Interviewer: Which surface does the binder cover? The target is a response regulator from Bacillaceae, possibly just one domain of it, and the binder is an 87-residue minibinder.

Target sequence: MSTEPCVYVIEEEPAHSMLLSYHIEKLGFKVKQFESATAFFSSSPSAVHYVIASDNLSDMDNLTFCTKIKDTYHQAQLLITTTSTKGKTCTSCQDINHIYKPFSIQTLYEVVSNTFKIPVTK

Starting binder: SEEEELMEEYRDDIALLLEEVLREGKKEGFSKKEVLKVLSFKMAFKFILLFKAYHGNGGEELDPEDEEFQEMIEIILDVLKKKKKKQ

Backbone model:
Amino acid sequence: MSTEPCVYVIEEEPAHSMLLSYHIEKLGFKVKQFESATAFFSSSPSAVHYVIASDNLSDMDNLTFCTKIKDTYHQAQLLITTTSTKGKTCTSCQDINHIYKPFSIQTLYEVVSNTFKIPVTK
Amino acid sequence: SEEEELMEEYRDDIALLLEEVLREGKKEGFSKKEVLKVLSFKMAFKFILLFKAYHGNGGEELDPEDEEFQEMIEIILDVLKKKKKKQ
């Protein structure tokens, strides 16, 4: 397999983006980082299957972002990082996976592996 | 600003992270200039905030022997290595 699956990381906080990217790559993904929803959508990638994004992007609210991802890339598996414990789940995106900050690295590995359906080798 | 006030509060932790990455980066062949392009003072501050949020407050001074602190250094070095590899 010469082509590794690609995860799109949309996170405007650079340190958090680097932390996510580091660990997602250790799981066997290639990673493309974007600092905003606008930057991601402007890049117009033709095939998007795995997305992890912050729920507090400054340029697009989470409901709008999730809806647009599902409308544009209906096959994409979406993981949302959030600090909210309730009331933030978008209605049109009920089957969207969430991970709640702060999270351990072990939790990140488990959630990413389950959400993005990669082989988990122990 | 509120951010600048918080950066002053964490100044010693930020300096420790910068010093450790500079030291480890030099061992890996990176100049001070190369390191500072990735790990500015503001970026180091963001990493310190992330560390304290994800590992509990830590409470007190950062210990450079902590595994979690070493992980931050490794993340930053990995970014440096990837940038050099692309060139």
């Amino acid at each position: 397999m010469s082509t590794e699956p690609c995860v799109y990381v949309i996170e405007e906080e650079p340190a958090h983006s680097m932390l996510l990217s580091y660990h997602i790559e250790k799981l066997g993904f290639k990673v493309k980082q974007f600092e905003s929803a606008t930057a991601f959508f402007s890049s117009s990638p033709s095939a998007v299957h795995y997305v992890i994004a912050s729920d507090n992007l400054s340029d697009m609210d989470n409901l709008t972002f999730c809806t647009k991802i599902k409308d544009t890339y209906h096959q994409a598996q979406l993981l949302i990082t959030t600090t909210s414990t309730k009331g933030k789940t978008c209605t049109s995106c009920q089957d969207i996976n969430h991970i709640y900050k702060p999270f351990s690295i072990q939790t990140l590995y488990e959630v990413v592996s389950n959400t993005f359906k990669i082989p988990v080798t122990k | 600003s509120e951010e600048e006030e918080l950066m002053e509060e964490y100044r010693d932790d930020i300096a420790l992270l910068l010093e450790e990455v500079l030291r480890e980066g030099k061992k890996e062949g990176f100049s001070k200039k190369e390191v500072l392009k990735v790990l500015s003072f503001k970026m180091a501050f963001k990493f310190i905030l992330l560390f304290k949020a994800y590992h509990g407050n830590g409470g007190e001074e950062l210990d450079p022997e902590d595994e979690e602190f070493q992980e931050m250094i490794e993340i930053i070095l990995d970014v440096l290595k990837k940038k050099k590899k692309k060139q």

Designer: Mostly one face of a target helix, running from P14 to E25, along with nearby loop residues E13, P102 and F103. The binder's third helix lies against the P14 end, and its fourth covers M18, L19 and Y22. Every structure and outcome here is computed, and none comes from a binding measurement.

Interviewer: What does the binder replacement D78H do?

Designer: It is predicted to boost binding. D78, in the fourth helix, rests on the target's Y22 but puts a negative charge near E25. Histidine keeps the Y22 contact and hydrogen-bonds to E25, so relief of repulsion is a likely reason. This mutant becomes the current lead.

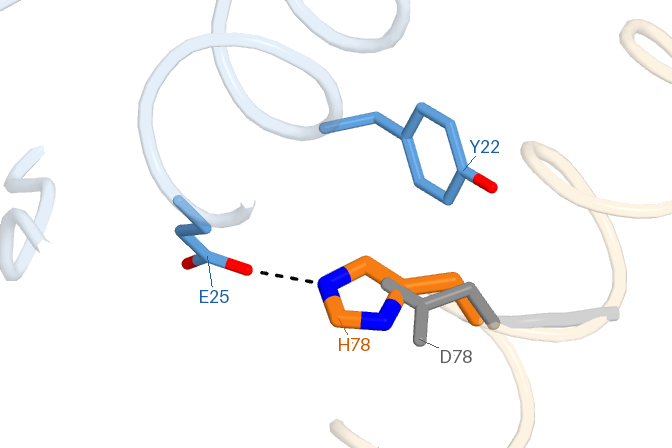
D78H with Y22 and E25, showing the old side chain in gray, the new one in orange and target residues in blue. These views use one predicted model apiece and draw its polar contacts as dashes; the text follows the consensus of the predictions, so the two can differ.

Interviewer: And V79Q, next door?

Designer: That is predicted to be neutral. Glutamine lies against the target's M18 as valine does, and the binder's K82 gains a hydrogen bond to S21, with no clear net benefit. V79 stays.

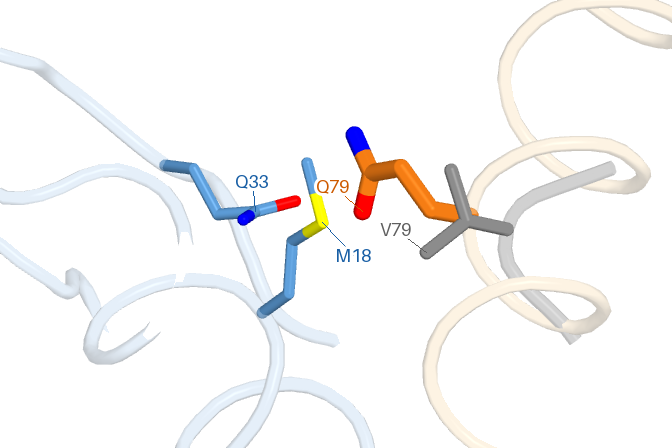
V79Q with the target's M18 and Q33.

Interviewer: How does K46H fare, in the third helix?

Designer: It scores far below the current lead. K46 forms a salt bridge with the target's E13, which a shorter, mostly uncharged histidine would struggle to preserve. That may matter here, but the mutant has no reliable docked arrangement to inspect. Lysine remains.

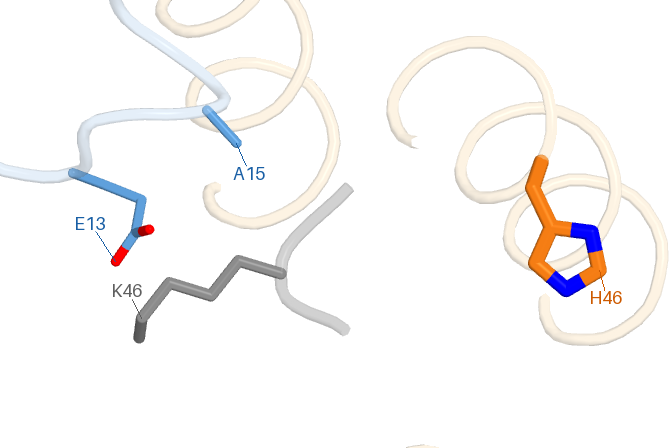
K46H laid onto the earlier design's pose, with the target's E13 and A15.

Interviewer: What about H78S?

Designer: Serine is predicted to be tolerated, with no real change. It still touches the target's Y22 but gives up the hydrogen bond to E25. This suggests that removing aspartate's charge matters more than making that bond. The current lead keeps H78.

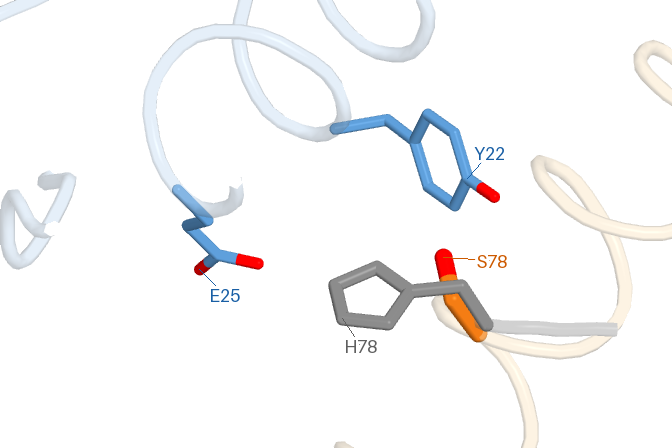
H78S with the target's Y22 and E25.

Interviewer: What happens with M43V and E71L together?

Designer: The pair is computed to be favorable, and both are carried forward. In the third helix, M43 sits against the target's P14, whereas valine only grazes P14, A15 and M18. In the fourth, leucine gives up E71's hydrogen bond to H23 and lies against both Y22 and H23. A nonpolar side chain plausibly suits those rings, though neither replacement can be credited alone.

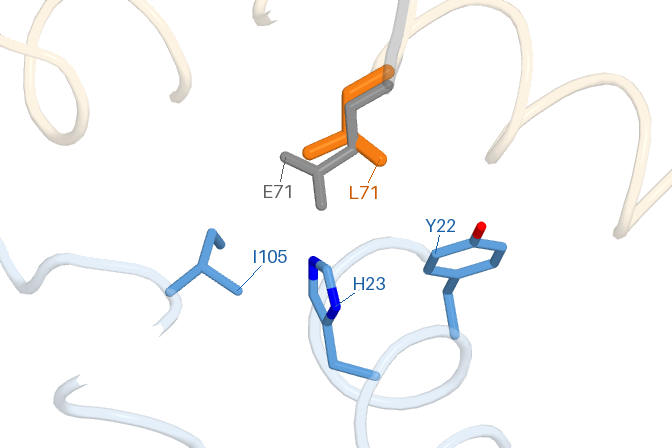
E71L with the target's Y22, H23 and I105.

Interviewer: And Y54R?

Designer: It is predicted to be neutral. Y54, in the third helix, hydrogen-bonds to the target's H16 and contacts H16, L19, P102 and F103, while arginine merely brushes F103. The contacts don't explain why losing so much costs so little. Tyrosine stays.

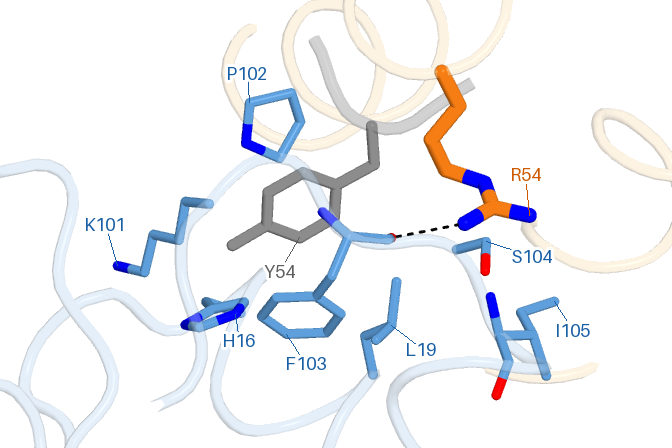
Y54R with the target's H16, L19 and K101 through I105.

Interviewer: What is the effect of K82H?

Designer: The replacement is predicted to diminish binding. K82, in the fourth helix, makes a salt bridge with the target's E25, which histidine hardly reaches. The position seems to need lysine's length and positive charge, and K82 is retained.

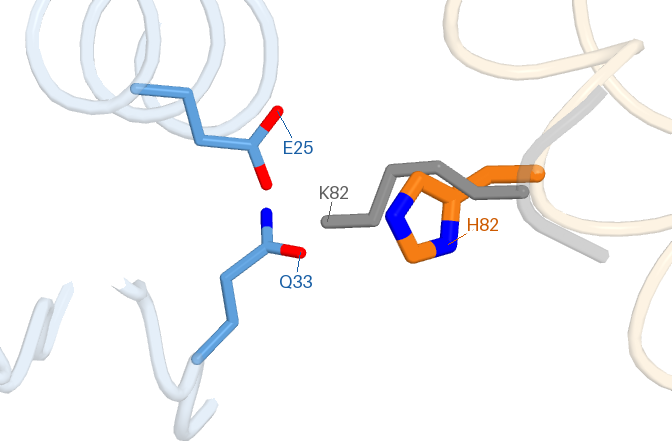
K82H with the target's E25 and Q33.

Interviewer: How about L71A?

Designer: This mutant scores below the current lead. Leucine covers the target's Y22 and H23, while alanine makes no lasting contact with the target. Being nonpolar is apparently not enough without the reach to meet those rings. L71 stays.

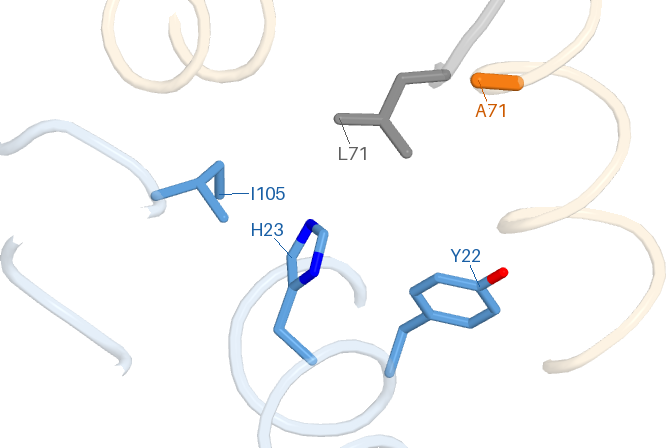
L71A with the target's Y22, H23 and I105.

Interviewer: What does V43Y do?

Designer: It is predicted to be severely damaging. Tyrosine presses on the target's P14, A15 and M18, which valine only skims, but the binder's K46 loses its contact with E13. The bulky ring may disturb how the third helix sits, so fuller contact need not mean a better fit. Valine is kept.

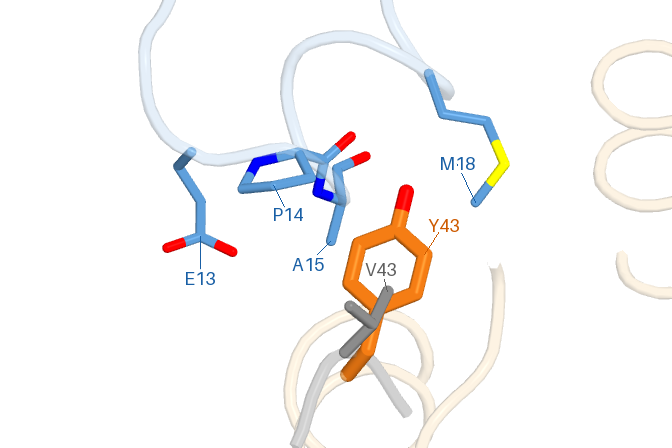
V43Y with the target's E13, P14, A15 and M18.

Interviewer: And F47Y combined with L50R?

Designer: Together they are computed to be strongly unfavorable. Both sit in the third helix, F47 against the target's A15 and M18, and L50 against A15 and H16. The mutant yields no trustworthy pose. Burying a hydroxyl or a charge on this largely nonpolar patch could be costly, but their effects cannot be separated. Neither is adopted.

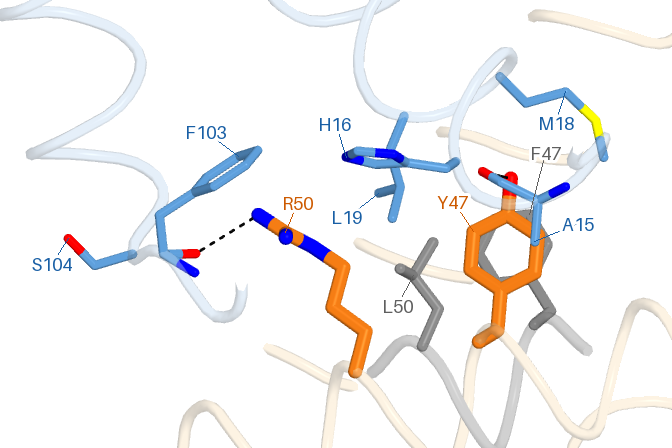
F47Y and L50R with the target's A15, H16, M18, L19, F103 and S104.

Interviewer: What does V79Q do now that the binder carries V43 and L71?

Designer: Here it is predicted to be beneficial, and it joins the current lead. As before, glutamine keeps the M18 contact and the binder's K82 gains a hydrogen bond to S21. This time Q79 also hydrogen-bonds to Q33, on a target strand. That bond may account for the difference, although it is unclear why it forms only in this background.

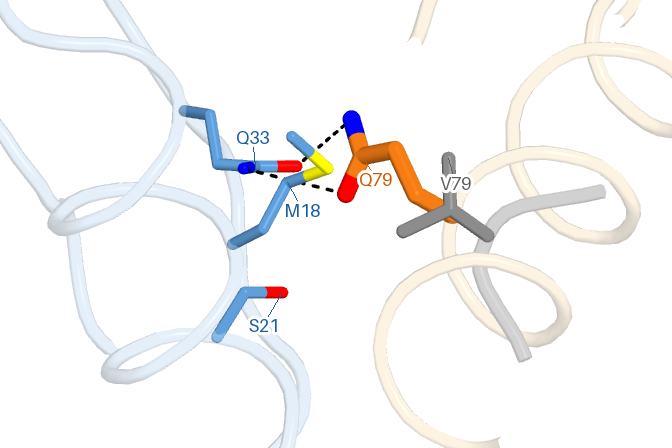
V79Q with the target's M18, S21 and Q33.

Interviewer: What about V43T with E68T?

Designer: The combination is predicted to be tolerated, without a gain. Threonine is about valine's size and contacts the target's A15 as well as P14. Position 68, in the fourth helix, has no steady contact with the target either way. The result fits a preference for a compact residue at 43, and the current lead is unchanged.

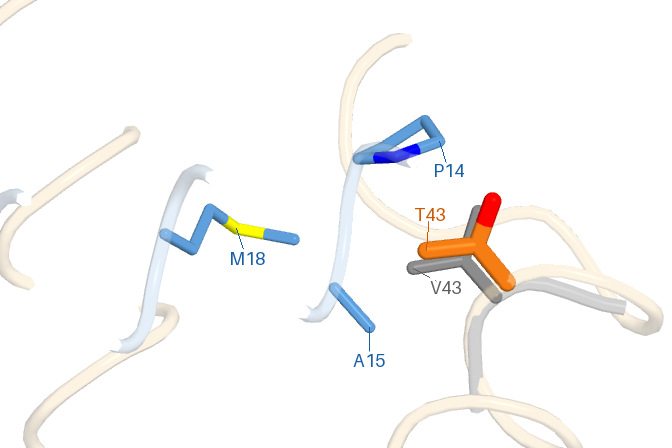
V43T with the target's P14, A15 and M18.

Interviewer: How does L71F compare?

Designer: It is computed to be unfavorable. Leucine now contacts the target's Y22, and phenylalanine reaches both Y22 and H23, but the binder's L50 loses touch with A15. The larger ring may shift the binder. Taken with the alanine result, this points to a medium-sized side chain, so leucine remains.

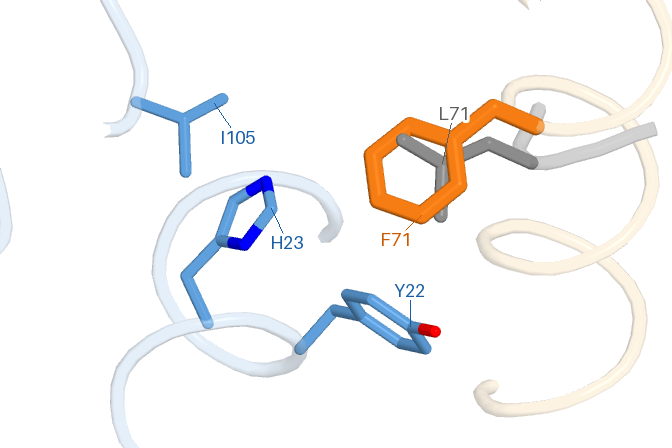
L71F with the target's Y22, H23 and I105.

Interviewer: And Q79L?

Designer: Leucine is predicted to diminish binding sharply. It still meets the target's M18 but cannot hydrogen-bond to Q33, and the bond from the binder's K82 to S21 disappears too. Glutamine seems to serve both the nonpolar methionine and the polar edge beside it. Leucine's shape may also fit poorly, since the loss is larger than valine's shortfall. Q79 stays.

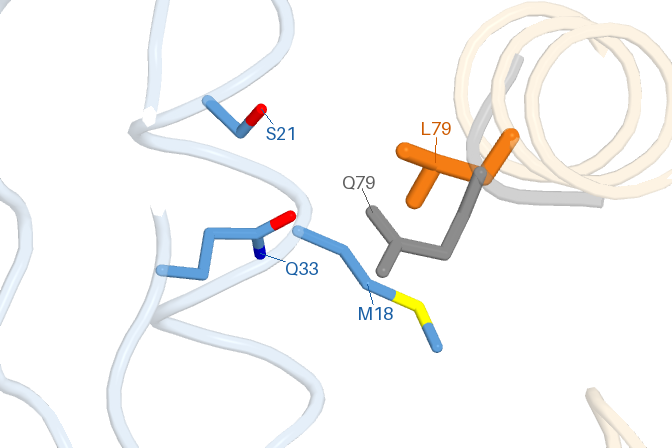
Q79L with the target's M18, S21 and Q33.

Interviewer: What comes of I75V with H78N?

Designer: That mutant scores below the current lead and is set aside. Valine, in the fourth helix, touches the target's M18, L19 and Y22 just as isoleucine does. Asparagine keeps histidine's Y22 contact and E25 hydrogen bond. The contacts therefore leave the decline unexplained. Valine may fill the space less well, but it is not assessed alone.

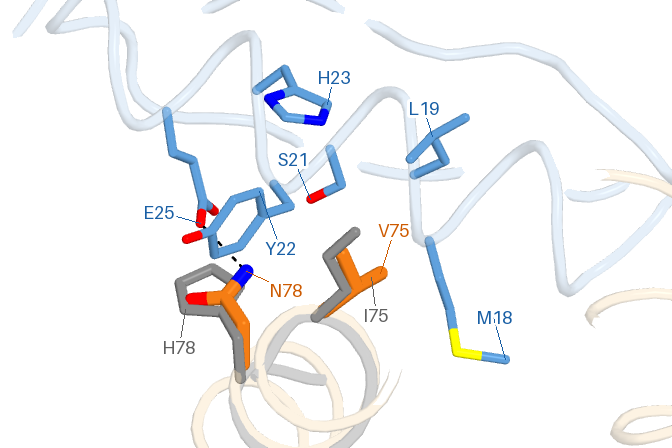
I75V and H78N with the target's M18, L19, S21, Y22, H23 and E25.

Interviewer: And E20S with M72L?

Designer: They are predicted to be neutral. Position 20 is in the binder's first helix and 72 in its fourth, and neither engages the target consistently before or after, which probably explains the lack of effect. Neither replacement is kept.

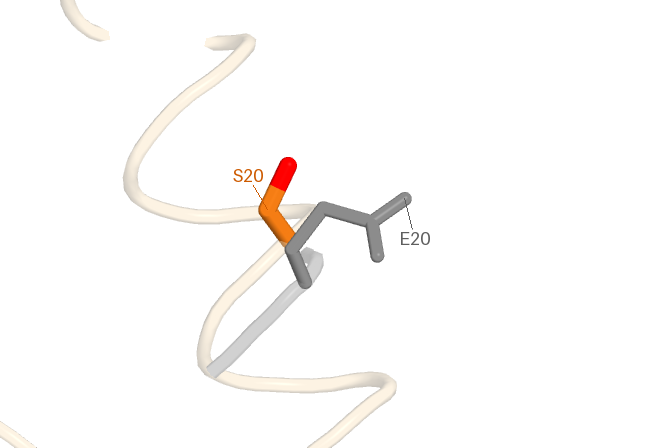
E20S, with no target residue close enough to be drawn.

Interviewer: What about E74I with K82S?

Designer: This fourth-helix pair is predicted to be deleterious. Isoleucine keeps E74's contact with the target's Y22 but loses the hydrogen bond to it. K82 has a salt bridge with E25 and hydrogen bonds to S21 and the V31 backbone, whereas serine scarcely reaches E25. Losing lysine is a plausible cause, given K82H, though E74I may contribute. Both original residues stay.

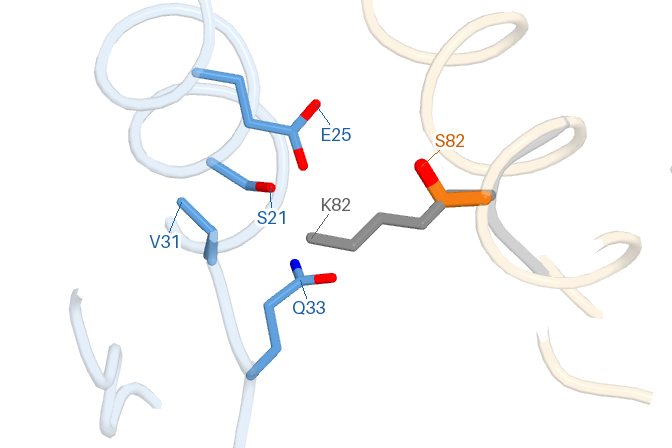
K82S with the target's S21, E25, V31 and Q33.

Interviewer: How does K46H fare on the current lead as it now stands?

Designer: It is predicted to be neutral, and K46 stays. Lysine now simply rests against the target's E13 without a salt bridge, and histidine does the same. The earlier, severe result may reflect a design that depended more on that bridge.

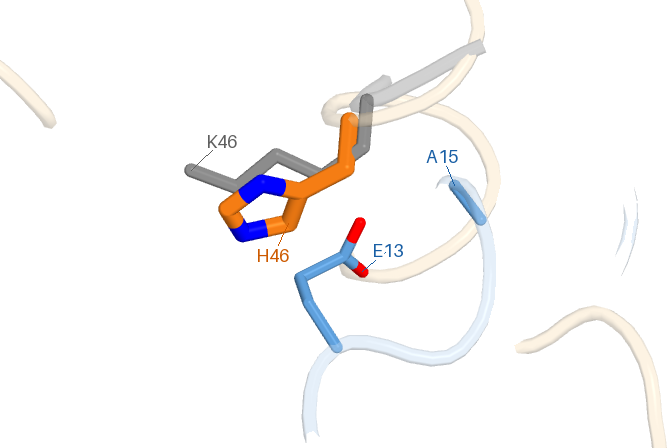
K46H with the target's E13 and A15.

Interviewer: Which design is best overall?

Designer: The one carrying M43V, E71L, D78H and V79Q. It scores far above the starting binder, and its interface is predicted with confidence.

Final binder: SEEEELMEEYRDDIALLLEEVLREGKKEGFSKKEVLKVLSFKVAFKFILLFKAYHGNGGEELDPEDEEFQLMIEIILHQLKKKKKKQ

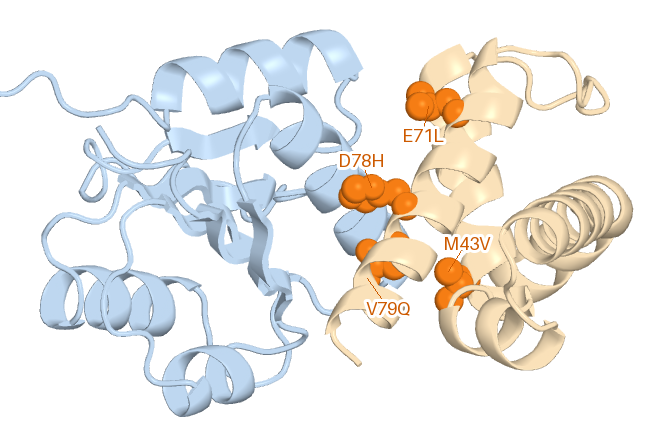
The whole final complex, with the target in pale blue, the binder in pale orange and side chains that differ from the start as orange spheres.

Interviewer: So what does this target want from a binder?

Designer: The predictions favor a nonpolar center with a polar rim. The binder's F47, L50 and I75 cover the target's A15, H16, M18, L19 and Y22, with V38 also touching M18. These are best left hydrophobic, though the evidence for 47, 50 and 75 comes only from paired replacements. Position 43 suits a compact side chain against P14, and 71 a medium-sized nonpolar one against Y22.

At the rim, the predictions favor glutamine at 79 for the target's Q33, lysine at 82 for E25, S21 and the V31 backbone, and an uncharged residue such as histidine or serine at 78. E74 hydrogen-bonds to Y22, although its own contribution is unresolved. Position 54 tolerates arginine, and lysine is the safer choice at 46, beside E13.

They argue against a negative charge next to the target's E25, a bulky ring at 43 or 71, alanine at 71, leucine at 79, a shorter residue at 82, and added polarity at 47 and 50 together.